# Side-chain requirements of a minibinder against ribosomal protein uL11m

The target was uL11m, a protein of the large subunit of the mitochondrial ribosome, from Protostomia. Its site combined a partly hydrophobic helical surface with a neighbouring loop bearing charged residues.

Target sequence: MSKAAGKLKSMKKVVEKVNHTTKLRTNIPAGQAVAGPPLGPMLGQRGINIATFCKDFNERTKDIKEGIPLPCRIRVTSDRSYELVIHSPPATFLFKQAAGIQRGAMYPGKETSGKITFKHLYEIAQIKIQDPPNALLSLEQMCQMLVGVAKTCGIEIVRNLDAEEYGQFLEERAQVVEAQRKELEEKREAKMLRTG

Starting minibinder, 91 residues: DSKEFSALLGALLELHPDKEEMEEIAEEAKKVFPKASKEERAELIEALYNLFEVIQMYRVYGIISEKEFKKRVKEAIENIREKIEEIKKNQ

Here is the predicted structure of the unmutated complex.
Amino acid sequence: MSKAAGKLKSMKKVVEKVNHTTKLRTNIPAGQAVAGPPLGPMLGQRGINIATFCKDFNERTKDIKEGIPLPCRIRVTSDRSYELVIHSPPATFLFKQAAGIQRGAMYPGKETSGKITFKHLYEIAQIKIQDPPNALLSLEQMCQMLVGVAKTCGIEIVRNLDAEEYGQFLEERAQVVEAQRKELEEKREAKMLRTG
Amino acid sequence: DSKEFSALLGALLELHPDKEEMEEIAEEAKKVFPKASKEERAELIEALYNLFEVIQMYRVYGIISEKEFKKRVKEAIENIREKIEEIKKNQ
Repeated sequence: MSKAAGKLKSMKKVVEKVNHTTKLRTNIPAGQAVAGPPLGPMLGQRGINIATFCKDFNERTKDIKEGIPLPCRIRVTSDRSYELVIHSPPATFLFKQAAGIQRGAMYPGKETSGKITFKHLYEIAQIKIQDPPNALLSLEQMCQMLVGVAKTCGIEIVRNLDAEEYGQFLEERAQVVEAQRKELEEKREAKMLRTG
Repeated sequence: DSKEFSALLGALLELHPDKEEMEEIAEEAKKVFPKASKEERAELIEALYNLFEVIQMYRVYGIISEKEFKKRVKEAIENIREKIEEIKKNQ
């Protein structure tokens, strides 16, 4: 009886240690993994050789335009080696690129930050479906998930997009973004004066 | 199938940086596509779509480097030409 109880306690300890310390999920800019914060400490905390990881990541991402954020899934194996899975860029990044914008909506659902076509939606789905978590999804299912992501960015999906009309939309949008930036700056300055 | 093939070629003729090369490939593809088997048609469409995806990844989404773009375009073109030649051999 005491042998069975001791074995059970030992099994719990091993499971807890592995489950809590072996996985890391982070975004790393393509070609720009460096040993410093925040990446260095996160890798070091898990016993991963920081220099080796950065070299490996930067080599694997040399084909990708430098600086693009890449979601990464890192798992420590039993002998201090690691498994690295690099996903395609975030859907929000791809939407912004397709819409020709740099910033999503401050008030999603009330403001439109940009527009894309259904062709863009399918193109983005083809990119994202290659990520391992999406491997079991149909292309249609991937598109349905991505419609939700577009809404969180304030991006409208339309059938056709006229270049002249959309160009004017983007000019008007730039004015809205600048006004929002100025309003936030004024609120920050007013708060500093009150507290200061 | 036939509508998808025509739309894809039209898009590539607009988007491919080497217009003369794309026109040559489109003409050859149009000649072999009607005579190709169902499987051969699907393979040719897939090869054309891969080229389209490479172009979009570079021009619209900006996610691959210029060096990698040129490499992948070259590989995609070679693959398209291989599929066309395979269809010709089976006729």

All structures and binding outcomes were computational estimates, and none was measured.

The helical part of the site included target residues L94, Q97, A98, H120, E123, I124, Q126 and I127, which faced helix 3 of the binder. Target D63, K65, I68 and P89 met the binder's following loop and the beginning of helix 4. Each variant carried one substitution in the binder and was compared with the template, the best design up to that point.

## E68H

With E68H applied, predicted binding to the target was greatly reduced. Binder E68, in helix 4, had rested against target D63 despite their shared negative charge. Histidine removed that repulsion, yet the complex could no longer be modelled reliably, possibly because its ring fitted poorly beside the target loop.

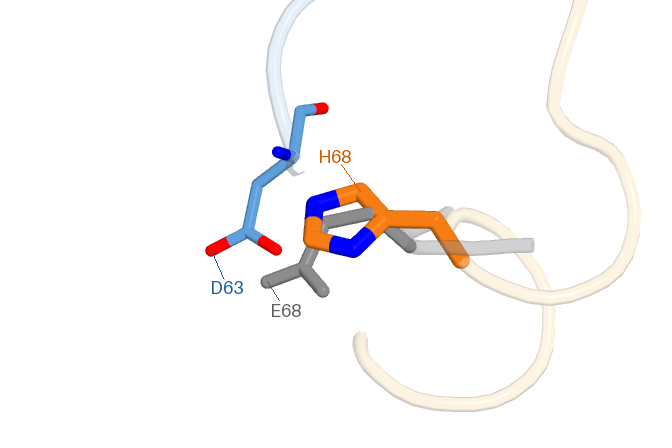
E68H near target D63, overlaid on the template's pose, with the old side chain in gray, the new one in orange and target residues in blue. Throughout, dashed lines are the polar contacts of just the one model drawn; the discussion ignores those that don't recur across predictions.

## G62L

The binder bearing G62L was predicted to hold the target far less well than the template. G62, in the loop after helix 3, had only grazed target K65, I68 and Q97, and leucine left the binding mode uncertain. Glycine needs little room and permits unusual backbone angles, either of which may have mattered here.

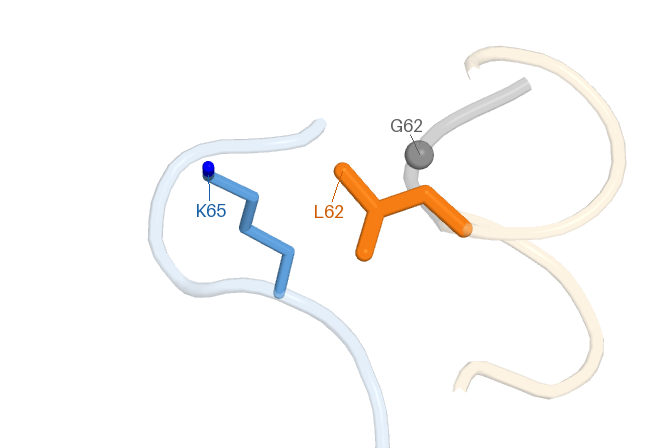
G62L in the binder, beside target K65.

## Y61R

When Y61R was included, the binder was expected to underperform the template by a wide margin. Y61, in helix 3, had nestled among target L94, A98, E123, I124 and I127. It had hydrogen-bonded to E123 and the backbone of H120, while its own backbone bonded to Q97. Arginine gave no dependable complex, suggesting that a flexible, charged chain could not replace an aromatic ring in this largely nonpolar pocket, even with E123 nearby.

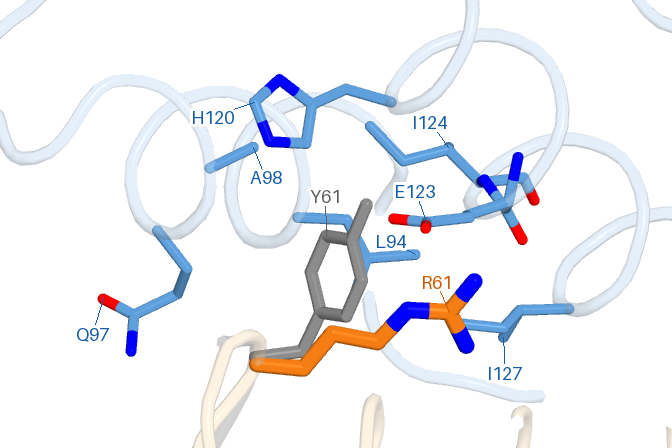
Y61R overlaid on the template's pose, among target L94, Q97, A98, H120, E123, I124 and I127.

## S65T

With S65T in place, computed binding was enhanced. Binder loop residue S65 had formed a backbone-to-backbone hydrogen bond with target D63. Threonine kept this bond and also lay against D63, so its extra methyl group probably improved the local fit. Elsewhere, binder Y49 lost its hydrogen bond to target Q126. This variant became the template.

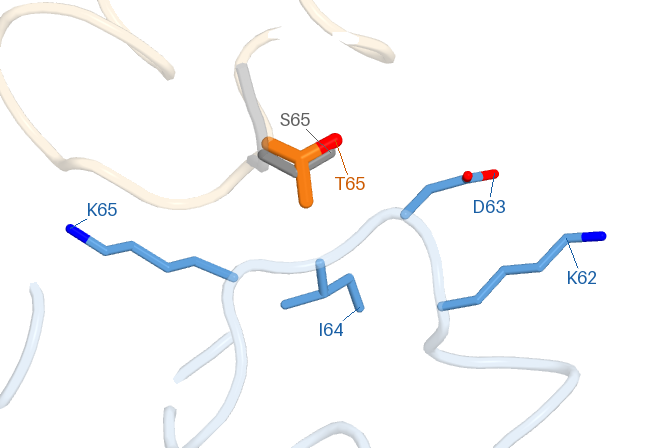
S65T alongside target K62, D63, I64 and K65.

## V60Y

The variant bearing V60Y bound far worse than the new template in the predictions. V60, in helix 3, had made only light contact with target Q97 and A98. With tyrosine, the binder could not be placed with confidence, perhaps because the ring needed more space than this position offered.

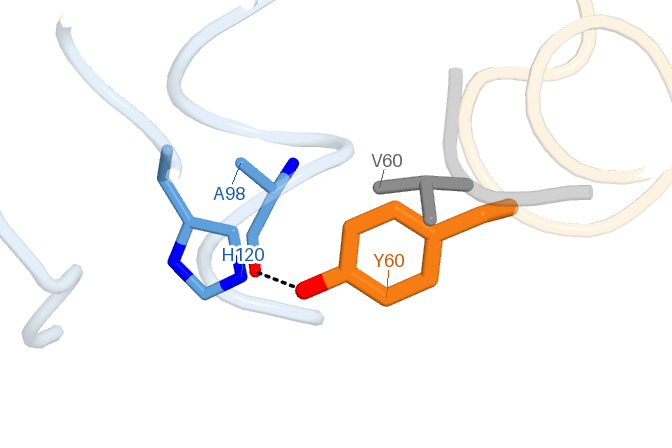
V60Y near target A98 and H120.

## V60T

With V60T included, the binder was expected to track the template closely. Threonine, similar in size and branching to valine, still brushed target Q97, though no longer A98, and binder Y49 regained its hydrogen bond to target Q126. Read alongside V60Y, this suggested that size mattered more than polarity at position 60. Valine was retained.

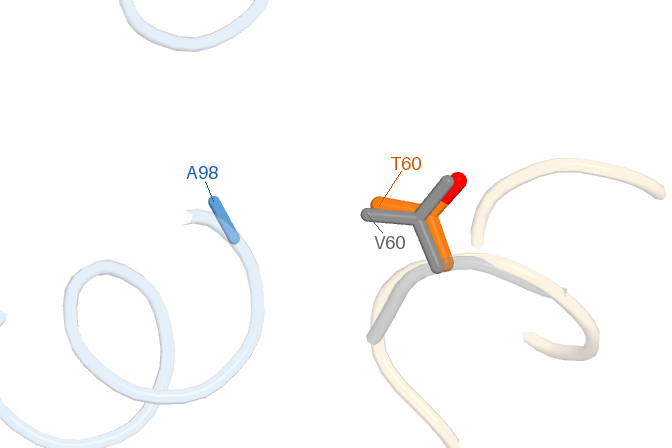
V60T beside target A98.

## I63E

Once I63E was applied, predicted binding fell sharply. In the template, binder loop residue I63 had leaned on target P89 and L94 and shared a backbone hydrogen bond with K65. The glutamate variant had no reliable bound arrangement. The likely cause was the cost of moving a carboxylate out of water and onto a hydrophobic patch.

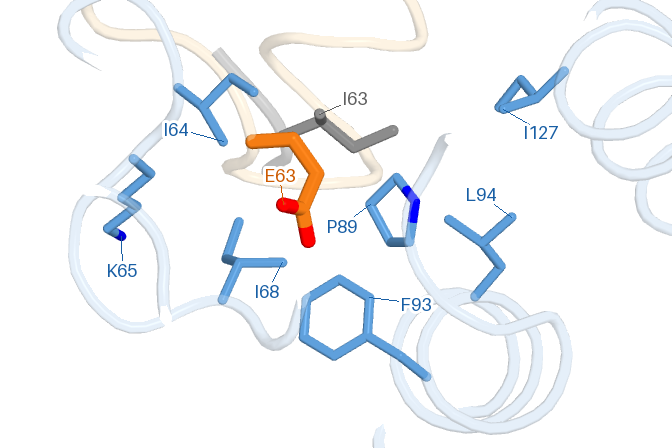
I63E overlaid on the template's pose, with target residues including K65, I68, P89, F93 and L94.

## Y61S

The binder carrying Y61S was computed to attach much more weakly than the template, and its position on the target became uncertain. Serine kept a hydroxyl group but was presumably too short to fill the space among target L94, A98, I124 and I127 or to reach H120 and E123. Together with Y61R, this pointed to a need for both tyrosine's ring and its polar tip, although neither variant separated the two.

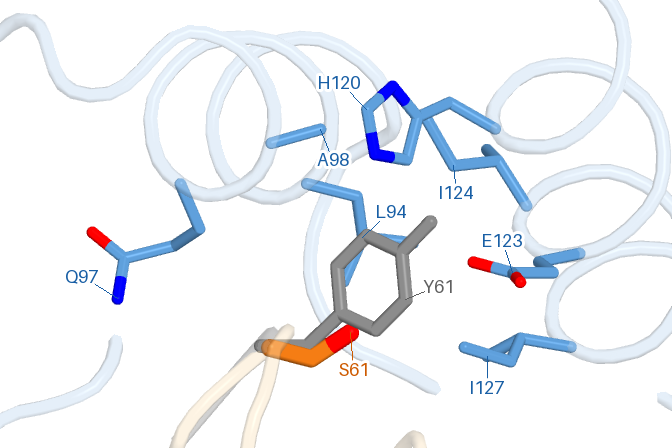
Y61S overlaid on the template's pose, surrounded by target L94, Q97, A98, H120, E123, I124 and I127.

## T65W

As long as T65W was present, the binder was predicted to fall far short of the template. T65 had sat against target D63 with their backbones hydrogen-bonded, whereas tryptophan yielded no trustworthy model of the complex. Its large indole group may have prevented the two loops from approaching closely.

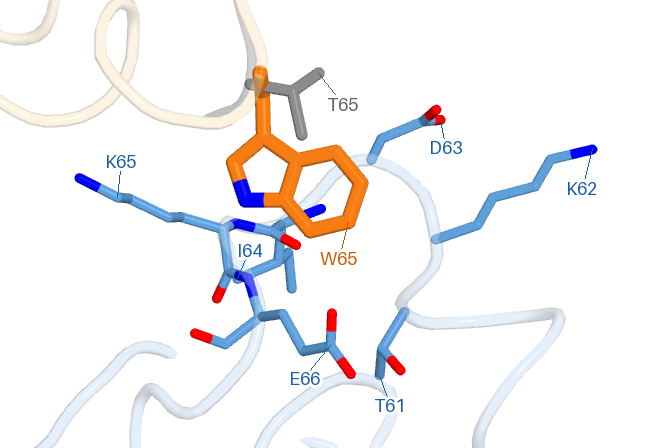
T65W overlaid on the template's pose, beside target residues T61 to E66.

## G62F

With G62F applied, modelled binding was severely reduced. The glancing contacts of G62 with target K65, I68 and Q97 gave way to a poorly defined complex. Because an aromatic side chain fared as badly as an aliphatic one, crowding or backbone strain remained plausible explanations.

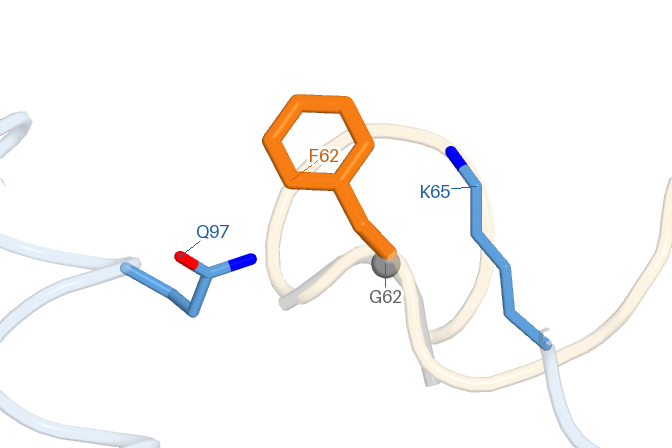
G62F near target K65 and Q97.

## F52I

The binder bearing F52I was predicted to hold the target about as well as the template. F52, in helix 3, had only skimmed target E123, and isoleucine made no persistent contact. The ring therefore appeared to contribute little in this design, but the substitution offered no gain and was not kept.

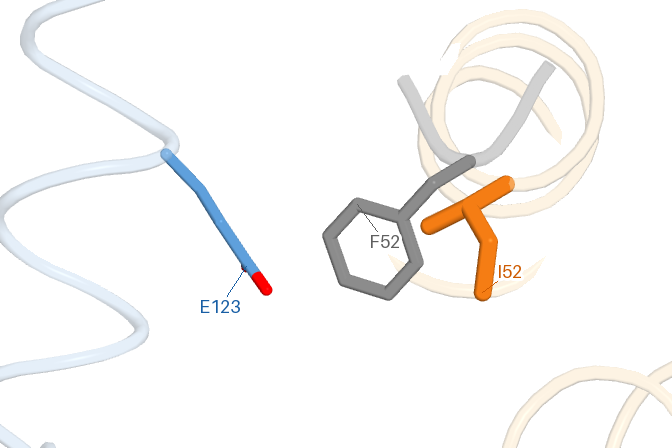
F52I with target E123.

## Y49V

When Y49V was included, computed binding stayed close to that of the template. Y49, also in helix 3, had lain against target Q126, while the shorter valine had no lasting partner on the target. This contact seemed dispensable, consistent with its hydrogen bond having come and gone in earlier variants. The template kept tyrosine.

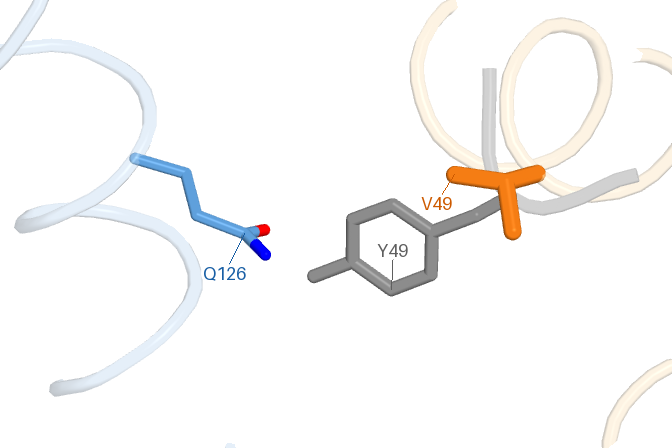
Y49V with target Q126.

## T65Y

With T65Y in place, predicted binding dropped steeply. No well-defined complex replaced the one in which T65 touched target D63 and bonded to its backbone. The result echoed T65W and supported the inference that this position accommodated a methyl group much more readily than an aromatic ring.

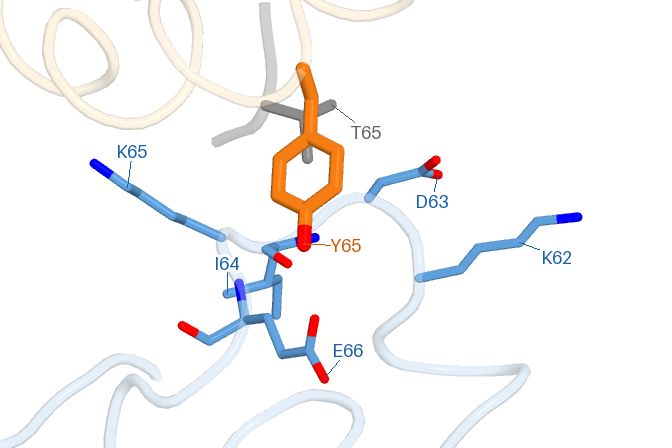
T65Y overlaid on the template's pose, beside target residues K62 to E66.

## E68A

The binder bearing E68A was expected to grip the target better than the template. Alanine preserved the contact with target D63 while removing the negative charge that E68 had held close to it. Relief of repulsion was a likely contributor, but E68H had also removed the charge and fared far worse, so alanine's small size or its preference for helices probably mattered too. E68A joined S65T in the template.

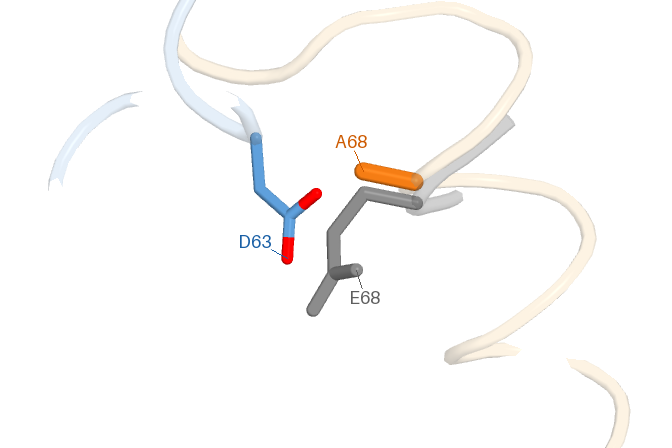
E68A next to target D63.

## Q56R

With Q56R included, the binder was predicted to underperform the updated template. Q56, in helix 3, had touched target E123 and hydrogen-bonded to it. Arginine formed a salt bridge with E123 but also approached the positively charged target K119. Meanwhile, binder Y49, F52 and Y61 lost their packing against target Q126, E123 and I127, respectively. Repulsion and a looser fit apparently outweighed the new ion pair.

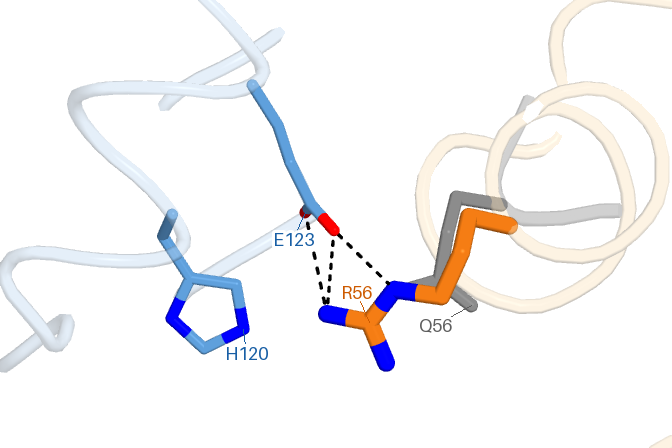
Q56R near target H120 and E123.

## T65E

After T65E was applied, computed binding was greatly weakened. Like threonine, glutamate lay against target D63 and maintained the backbone hydrogen bond, so the contacts did not explain the loss. A negative charge near D63 may have been unfavourable, as was inferred at position 68.

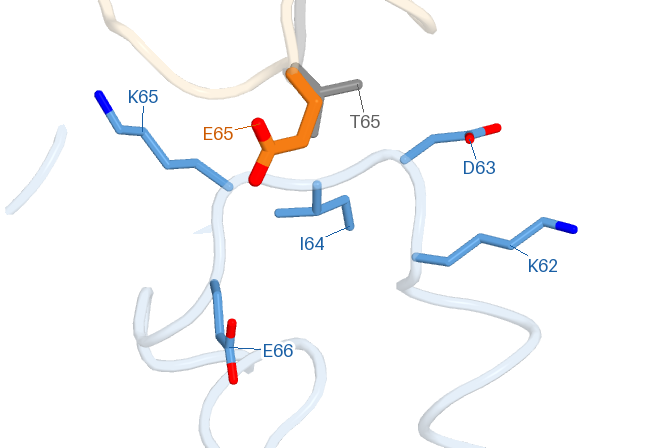
T65E alongside target residues K62 to E66.

## R72Q

The variant carrying R72Q bound about as well as the template in the predictions. Neither arginine nor glutamine at this helix 4 position kept a stable contact with the target, which probably explained why removing the positive charge made little difference. Arginine was retained.

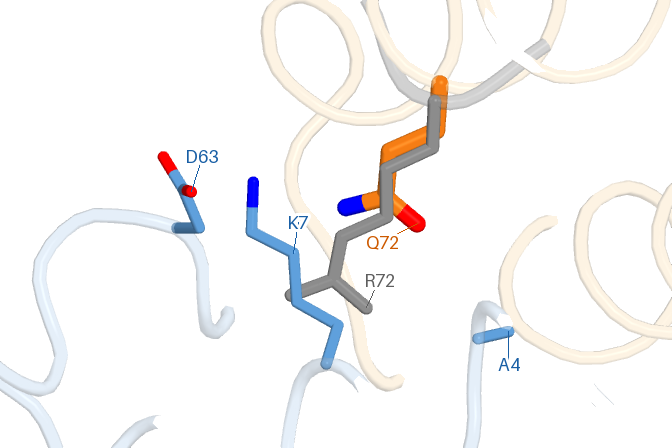
R72Q shown with target A4, K7 and D63.

## E53L

As long as E53L was included, the binder was expected to outbind the template. E53, in helix 3, had made only marginal contact with target Q126 and I127. Leucine settled against target E123, and binder M57, a helical turn away, gained a contact with target I127. The substitution plausibly extended the nonpolar face of the helix while removing an acid from the vicinity of E123, and it was carried forward.

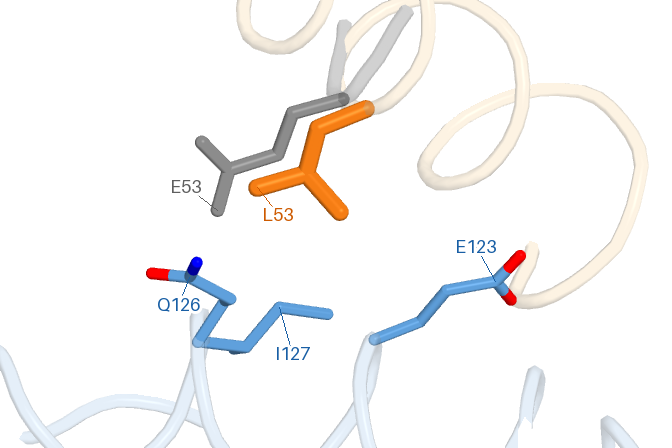
E53L facing target E123, Q126 and I127.

## E53L, S65T and E68A combined

The best design overall combined E53L, S65T and E68A. It was predicted to bind far better than the starting minibinder, and its interface was modelled with confidence.

Final sequence: DSKEFSALLGALLELHPDKEEMEEIAEEAKKVFPKASKEERAELIEALYNLFLVIQMYRVYGIITEKAFKKRVKEAIENIREKIEEIKKNQ

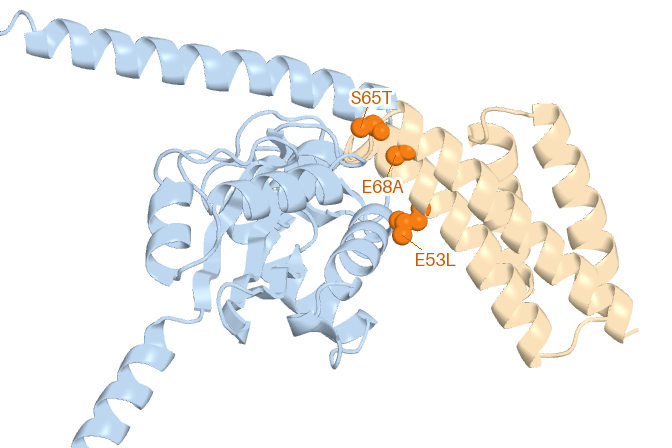
The whole final complex, with the target in pale blue, the binder in pale orange and the side chains introduced by E53L, S65T and E68A as orange spheres.

The predictions favoured a binder anchored by tyrosine at position 61, with its ring among target L94, A98, I124 and I127 and hydrogen bonds to Q97, H120 and E123. Along the same helix, they preferred leucine to glutamate at position 53 and neutral, hydrogen-bonding glutamine to arginine at position 56, both against target E123, while M57 met target I127. Position 60 accepted compact valine or threonine. Positions 49, 52 and 72 each tolerated the one alternative examined.

In the loop and helix 4, the favoured residues were glycine at position 62, hydrophobic isoleucine at 63 against target P89 and L94, and small, uncharged threonine at 65 and alanine at 68 beside target D63. This arrangement let the binder's backbone pair with that of target D63 and K65. The predictions argued against replacing Y61, against bulky side chains at positions 60, 62 and 65 or histidine at 68, and against negative charge at positions 53, 63, 65 and 68.